# Designing a nanobody against serine acetyltransferase

The target is a serine acetyltransferase, an enzyme of cysteine biosynthesis, from the Terrabacteria group; the sequence may cover just one domain. Its site consists mostly of loops, with a few strand and helix residues, and mixes hydrophobic side chains, charged groups and accessible backbone.

Target sequence: MIKYFRSIKQRDPAARHFLQILLVYPGVHIMIFYRIARIFYILKLKLIAQIIMYIGRMITKIEIHPGARIGKRLFIDHGAGVVIGETAIIGDDVTIYHGVTLGGVGESRCKRHPTIGNNVIIGAGAKVLGNIVIGNNVKIGANAVVLNDVPDNTTVVGIPAKPINKNV

Starting nanobody (VHH), 118 residues: QVQLVESGGGLVQAGGSLRLSCVVSGSIFSNYFMGWYRQAPGKQRELVAAILSNGNTGYVDSVKGRFTISKDNAKKTVYLQMNSLKPEDTADYFCNLLQLTYDDKEVWGQGTQVTVSS

Backbone model:
């Protein structure tokens, strides 16, 4: 908890103190709901988990399926309109801005949502769609639509998203 | 259930124009991705153009400046205006919808054939 709050202070220059982060950051609120709901989901109490996330969604306007596997220190900045689907996998130290979707492609109940590496930044309104792999230290530009794998240490922008930094 | 019906394909001479339509039936959520894809014989289906629920659009390089995607929310229809058509644009064109909720669904239309003669 304290390490999570410290990481938010480092990532958000508007964050001034612990009580501000705890009380008025909807990305913190939904993560508390998710961590609780995830426990019930693992215990096969899926209806209870879904009810918890329904309440969290009502308060925060952020949709996270309790089936998603989310690592440490996810920061969702004022995350209205964020959607994280059932089979999404998210590594550590990821930053997600408002309106981002980690969405599924296909009709299978199998893995159909993205796998996000560590230290990834996903700009506001971006759509990361399908069973694709986003590498470590990736930056996804605002409003980008990512439909294909992105290698480590790559910045992608646009619709469809393409790498922008092949040269210095 | 949501269904997509394409229309507007046909035979056209190089340099000509066609307008494809994709009519959406059923209920859709406010957050979605819609795209036009194409598949030439022996090739993989490829994205051509995309439009988001907020109106943002994007195109692959091979069609930029020639094709325009647009939507009419009242008619629940997405259009692909194809100008300056080339023989290499010959393909089956498919409309695609992704509803961007955590209860996500993907829908494809049946396709419409576009043939560009030289």
């Amino acid at each position: 908890m304290i390490k999570y709050f410290r990481s938010i202070k480092q990532r958000d220059p508007a964050a001034r103190h612990f009580l501000q982060i705890l009380l008025v950051y909807p990305g913190v609120h939904i993560m508390i709901f998710y961590r609780i709901a995830r426990i019930f989901y693992i215990l096969k109490l899926k209806l209870i988990a879904q009810i918890i996330m329904y309440i969290g969604r009502m308060i925060t306007k952020i949709e996270i399926h309790p089936g998603a596997r989310i690592g440490k220190r996810l920061f969702i900045d004022h995350g209205a309109g964020v959607v994280i689907g059932e089979t999404a996998i998210i590594g550590d130290d990821v930053t997600i801005y408002h309106g981002v979707t980690l969405g599924g492609v296909g009709e299978s109940r199998c893995k159909r949502h993205p796998t996000i590496g560590n230290n990834v930044i996903i700009g506001a309104g971006a759509k990361v769609l399908g069973n694709i792999v986003i590498g470590n230290n990736v930056k996804i530009g605002a409003n980008a639509v990512v439909l294909n794998d992105v290698p480590d240490n790559t910045t992608v922008v646009g619709i469809p998203a393409k790498p922008i930094n092949k040269n210095v | 259930q949501v269904q997509l019906v394409e229309s507007g394909g046909g035979l056209v001479q190089a340099g000509g124009s066609l307008r494809l339509s994709c009519v959406v039936s059923g209920s859709i959520f406010s957050n979605y991705f819609m795209g036009w894809y194409r598949q030439a014989p022996g090739k993989q289906r490829e994205l051509v153009a995309a439009i988001l629920s907020n109106g943002n659009t994007g195109y692959v390089d091979s069609v930029k400046g020639r094709f325009t995607i647009s939507k009419d929310n009242a008619k629940k229809t997405v259009y692909l205006q194809m100008n300056s058509l080339k023989p290499e644009d010959t393909a089956d064109y498919f409309c695609n919808l992704l509803q961007l909720t955590y209860d996500d669904k993907e829908v494809w239309g049946q396709g419409t054939q576009v043939t560009v003669s030289s």

Structures and outcomes here are all computed, so each verdict reflects a predicted interface and no measured affinity. Numbering runs sequentially along each chain, without an antibody scheme. Residues belong to the binder unless marked as the target's, and CDR1 to CDR3 are its variable loops.

## What comes of asparagine in place of Leu52 and serine in place of Glu106?

The calculation strongly disfavors this design, so the start remains the running best. In CDR2, Leu52 rests against target Lys127 and Val145, while Glu106 in CDR3 hydrogen-bonds to the backbone of target Gly106. The variant has no reliable pose. Polar asparagine may suit that patch poorly, or serine may be too short to reach the backbone.

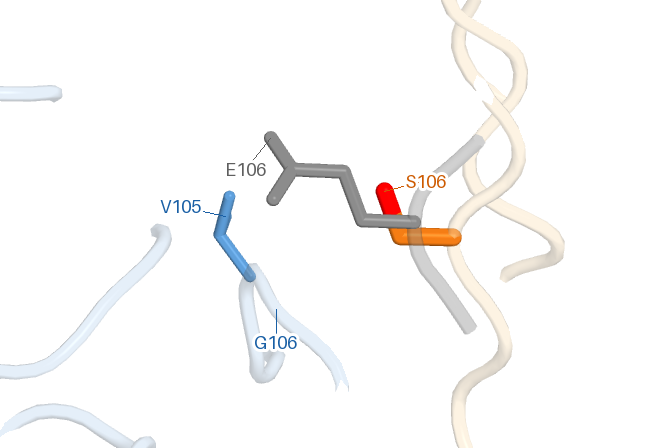
Serine in place of Glu106 near target Val105 and Gly106, with the old side chain gray, the new one orange and target residues blue. Each close-up shows one of several predicted models, with close polar atoms joined by dashes; the description keeps to bonds found in a majority of the models.

## What about serine in place of Leu52 and glutamate in place of Asp104?

By the model, binding is far less likely, and the start stays. Asp104 in CDR3 forms a salt bridge with target Arg112 and hydrogen bonds with target His113 and the Gly104 backbone. The variant cannot be placed confidently. Glutamate's extra length might upset that network, while serine removes hydrophobic surface at 52.

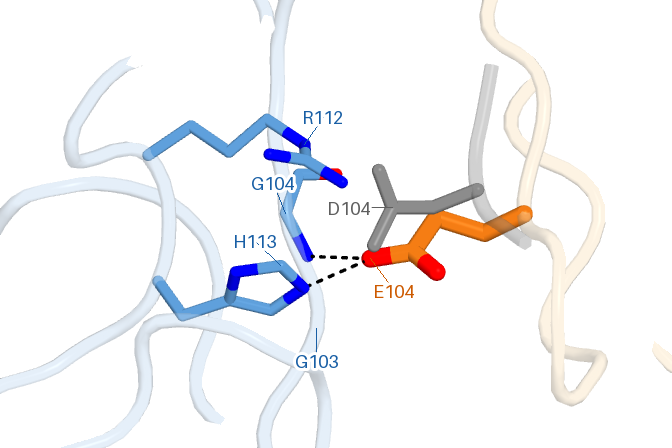
Glutamate in place of Asp104, with target Gly104, Arg112 and His113.

## How do leucine in place of Asn56 and tyrosine in place of Asp103 fare?

The predicted effect is positive, and this becomes the running best. Asn56 in CDR2 only grazes target Asn143 and Ile159, whereas leucine settles against that asparagine. Position 103 in CDR3 has no steady contact before or after, and neighboring Tyr102 loses its packing with target Glu63. Leucine's contact may explain the gain, but the substitutions are not tested separately.

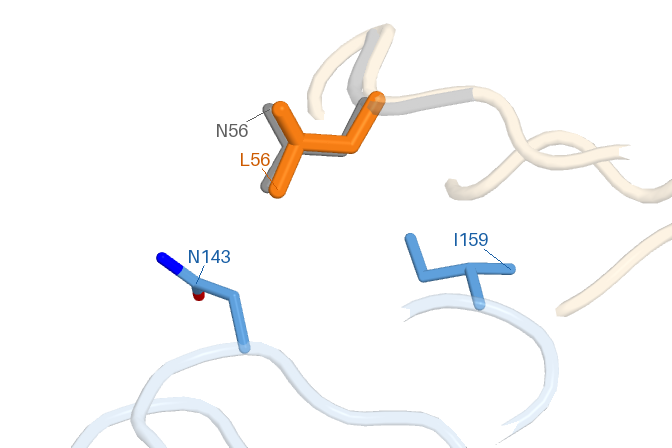
Leucine in place of Asn56, with target Asn143 and Ile159.

## What comes of phenylalanine in place of Tyr102 and tyrosine in place of Asp104?

This pair is predicted to impair binding greatly and is dropped. Phe102 keeps the contact with target His65 and adds packing and a backbone hydrogen bond with target Glu63. Tyr104 still engages target Gly104 but loses target Arg112 and His113. Elsewhere, Leu52 gains some packing while Phe33 and Leu98 lose some. The missing carboxylate at 104 plausibly outweighs the gains.

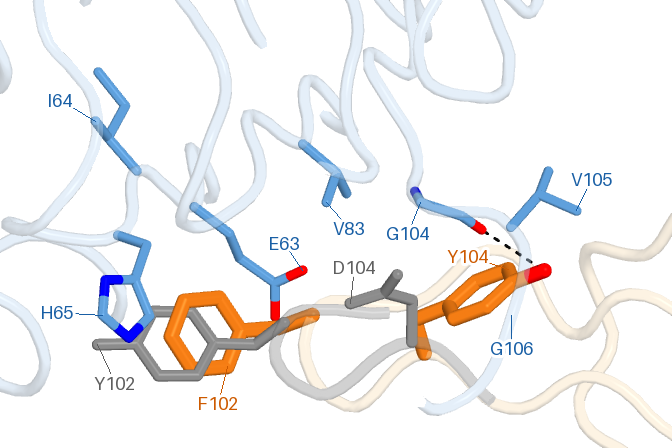
Phenylalanine in place of Tyr102 and tyrosine in place of Asp104, with target Glu63, His65 and Gly104.

## What about glutamine in place of Leu98 and leucine in place of Thr101?

The predicted effect is strongly negative, so the running best stands. Leu98 in CDR3 lies against target Val105 and Leu129, but glutamine merely brushes target Gly104 and Val105. Glu106 also loses its hydrogen bond. Binder position 101 hardly reaches target Val83 either way, making lost hydrophobic packing at 98 the likelier cause.

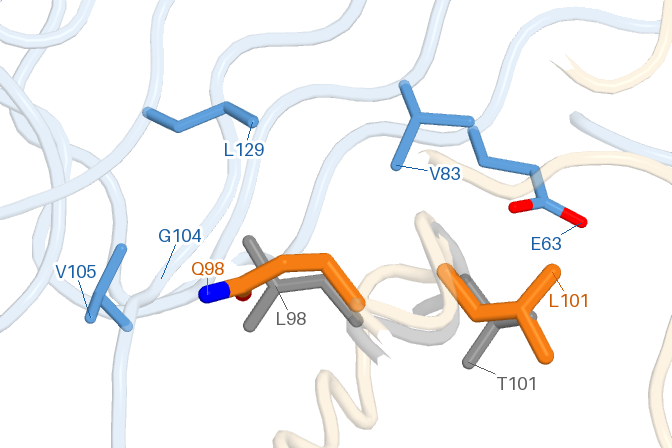
Glutamine in place of Leu98 and leucine in place of Thr101, with target Val83, Val105 and Leu129.

## How do aspartate in place of Asn31 and phenylalanine in place of Gly58 fare?

The design is much less likely to bind, by the model, and is set aside. Asn31 in CDR1 hydrogen-bonds to target Thr101, and Gly58 in CDR2 skims target Ile159. No dependable pose emerges. Aspartate's inability to donate a side-chain hydrogen bond could matter, as could crowding at 58.

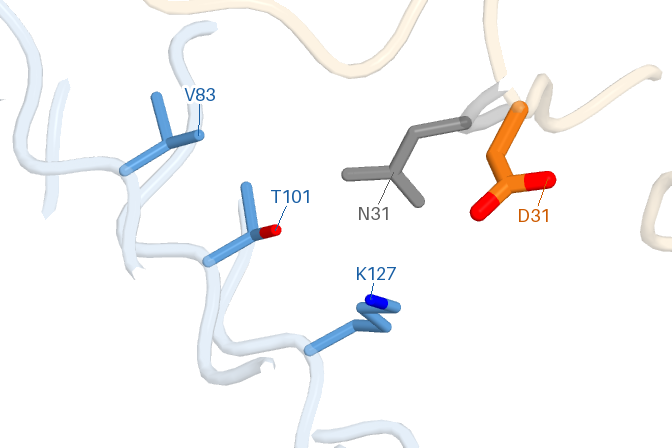
Aspartate in place of Asn31, with target Val83, Thr101 and Lys127.

## What comes of asparagine in place of Tyr102 and aspartate in place of Tyr103?

The calculation disfavors the pair, and both tyrosines stay. Position 102 trades contact with target His65 for target Glu63, and Leu98 loses target Val105. Position 103, back to its starting residue, still has no steady partner. Losing the ring at 102 may hurt, though the reversal could act through loop shape.

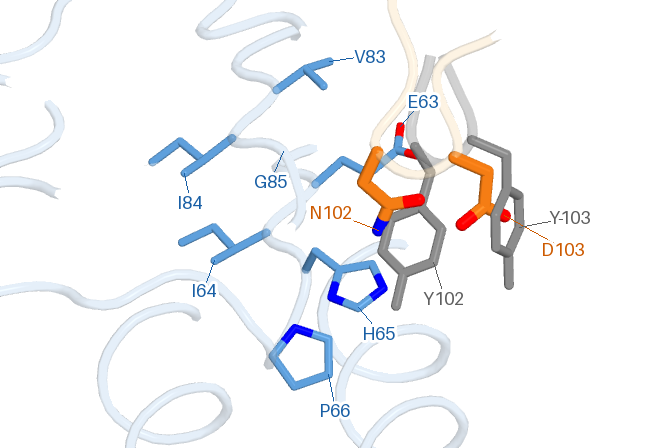
Asparagine in place of Tyr102 and aspartate in place of Tyr103, with target Glu63 and His65.

## What about aspartate in place of Tyr103 and lysine in place of Glu106?

Predicted binding is severely impaired, and neither is kept. Lysine touches target Gly106 without glutamate's hydrogen bond, and position 103 again lacks steady contact. Tyr102 regains target Glu63, but Phe33 loses target Leu129 and Leu98 loses target Val105. The target backbone may need an acceptor at binder position 106, which lysine's side chain cannot supply.

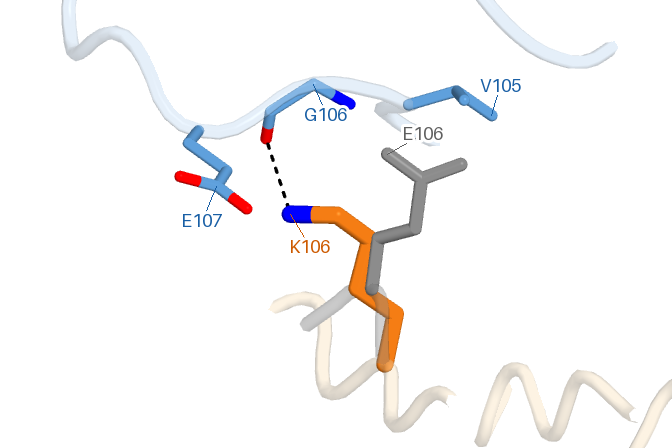
Lysine in place of Glu106, with target Val105, Gly106 and Glu107.

## How do threonine in place of Leu52 and alanine in place of Gly58 fare?

They are heavily disfavored by the calculation, leaving the running best unchanged. There, Leu52 contacts target Val145 and Gly58 lies just within reach of target Ile159. The variant's placement is uncertain. A hydroxyl at 52 may be unwelcome, or position 58 may need glycine's small size and flexibility.

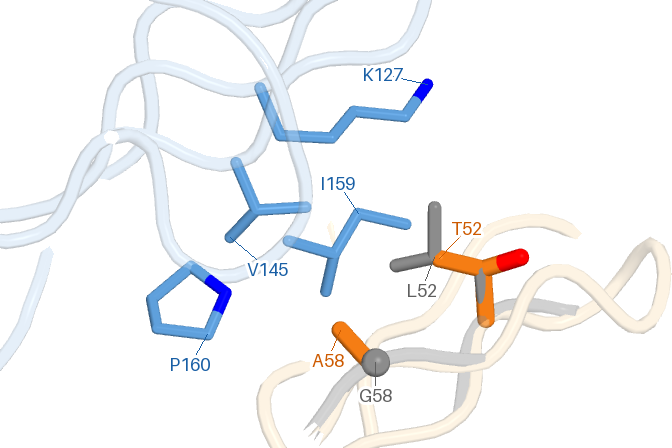
Threonine in place of Leu52 and alanine in place of Gly58, laid onto the earlier design's pose, with target Lys127, Val145 and Ile159.

## What comes of isoleucine in place of Leu98 and glycine in place of Tyr102?

The predicted effect is negative, so both are dropped. Isoleucine keeps target Val105 but loses target Leu129. Glycine gives up target His65 and only grazes target Glu63. Reduced packing at either position could account for the decline.

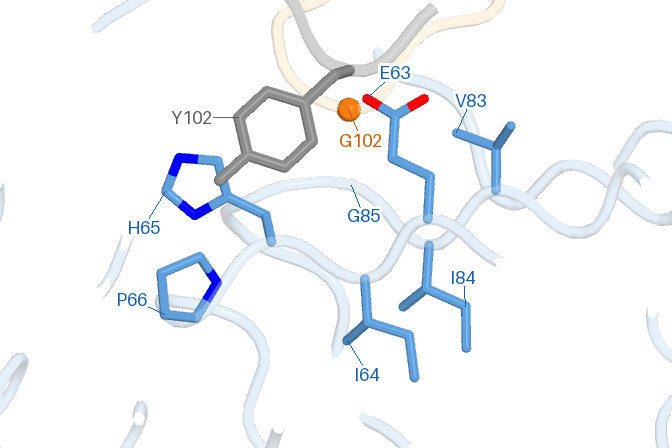
Glycine in place of Tyr102, with target Glu63, Ile64, His65 and Pro66.

## What about serine in place of Phe29 and valine in place of Leu52?

By the model, this design is more likely to bind, and it becomes the running best. Valine leans on target Lys127, whereas leucine meets target Val145, and nearby Asn54 gains a hydrogen bond to target Asn143. A smaller, still nonpolar residue may let CDR2 settle better. Position 29 in CDR1 makes no steady contact either way, but could contribute indirectly.

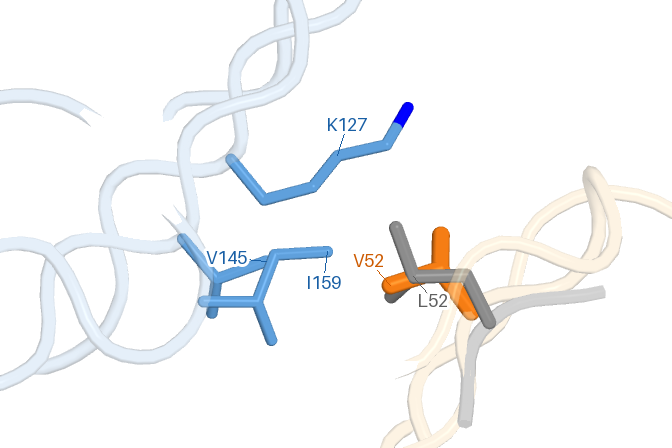
Valine in place of Leu52, with target Lys127, Val145 and Ile159.

## How do aspartate in place of Leu98 and leucine in place of Glu106 fare?

They are predicted to impair binding sharply and are not carried forward. In the running best, Leu98 meets target Val105 and Glu106 bonds to the target Gly106 backbone. No trustworthy pose results, but both substitutions look mismatched: one brings charge to a hydrophobic contact, and the other removes a hydrogen-bond acceptor.

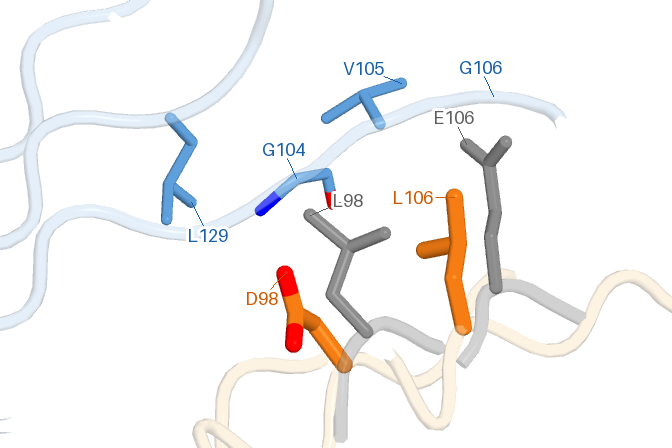
Aspartate in place of Leu98 and leucine in place of Glu106, with target Val105, Gly106 and Leu129.

## What comes of tryptophan in place of both Tyr59 and Leu98?

The calculation strongly disfavors this design, and the running best holds. Tyr59 in CDR2 makes a backbone-to-backbone hydrogen bond with target Ile159, while Leu98 sits against target Val105. The model finds no convincing pose. Tryptophan could in principle keep both interactions, so its bulk at either position is a plausible obstacle.

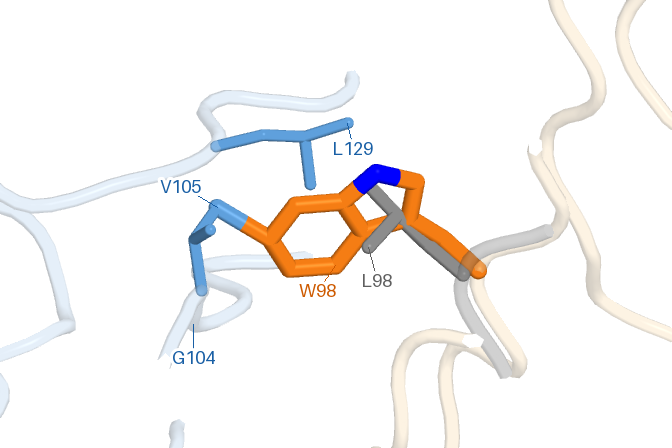
Tryptophan in place of Leu98, with target Gly104, Val105 and Leu129.

## What about glutamate in place of Tyr102 and leucine in place of Asp104?

Binding becomes far less likely in the model, so neither stays. In the running best, Tyr102 lies along target Ile64, His65 and Pro66, with a backbone hydrogen bond to target Glu63. Asp104 engages target Gly104, Arg112 and His113. The variant's contacts are unresolved, but leucine cannot form the salt bridge, and glutamate may repel target Glu63.

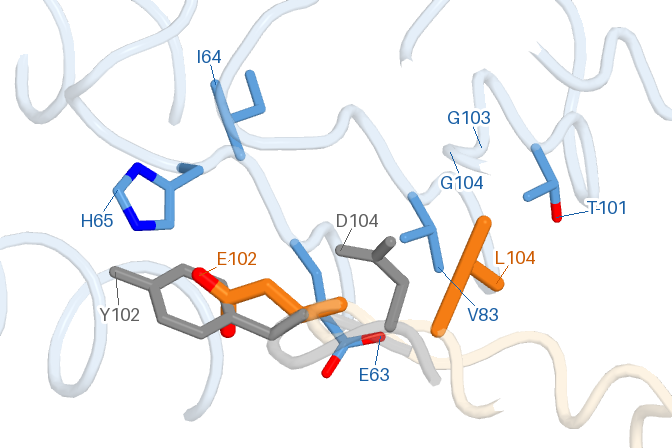
Glutamate in place of Tyr102 and leucine in place of Asp104, with target Glu63, His65 and Gly104.

## How do aspartate in place of Asn31 and leucine in place of Gly58 fare?

The predicted effect is sharply negative, and the pair is discarded. Asn31 now hydrogen-bonds to target Thr101 and Lys127, while Gly58 still skims target Ile159. Again the pose is unreliable. Both designs with Asp31 also enlarge position 58, so the lost amide cannot be separated from possible crowding.

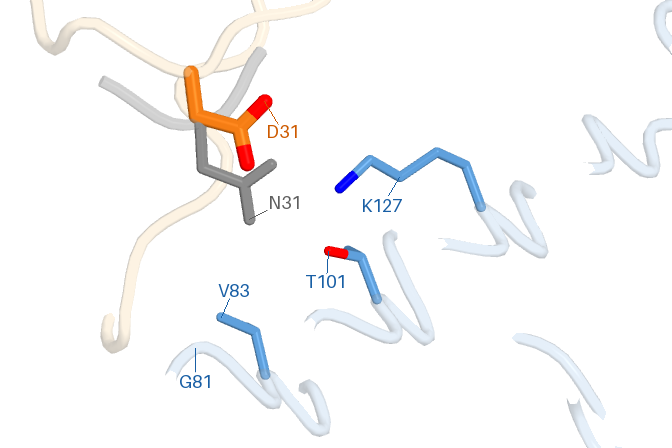
Aspartate in place of Asn31, with target Gly81, Val83, Thr101 and Lys127.

## What this target wants from a binder

The overall best design has serine in place of Phe29, valine in place of Leu52, leucine in place of Asn56 and tyrosine in place of Asp103. The calculation strongly favors it over the start and predicts its interface with confidence.

Final sequence: QVQLVESGGGLVQAGGSLRLSCVVSGSISSNYFMGWYRQAPGKQRELVAAIVSNGLTGYVDSVKGRFTISKDNAKKTVYLQMNSLKPEDTADYFCNLLQLTYYDKEVWGQGTQVTVSS

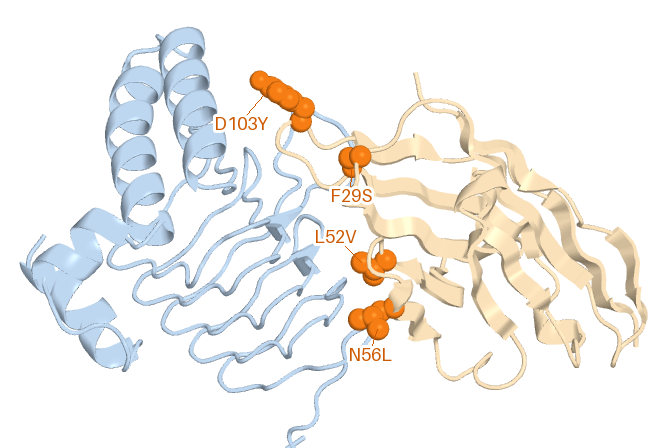
The final complex, with the target pale blue, the binder pale orange and side chains that differ from the start as orange spheres.

CDR3 carries much of the interface. The predictions favor aspartate at 104 for target Arg112 and His113, glutamate at 106 for the target Gly106 backbone, and tyrosine at 102 along target His65. They also favor medium-sized hydrophobic leucine at 98 against target Val105.

In CDR2, they favor nonpolar side chains: valine at 52 against target Lys127 and leucine at 56 beside target Asn143. Glycine remains at 58, and in CDR1 Asn31 supplies hydrogen bonds.

Other contacts are never varied, so their preferences are untested. Phe33 and Leu100 cover target Leu129, Asn54 and Tyr59 add hydrogen bonds, and framework Leu47 and Asp61 meet target Pro160 and Lys162, respectively.

Because substitutions come in pairs, each single-position lesson is an inference. Within that limit, the predictions favor avoiding polar residues at 52 or 98, tryptophan at 59 or 98, aspartate at 31, any enlargement at 58, loss of the ring at 102, and replacement of the acids at 104 and 106.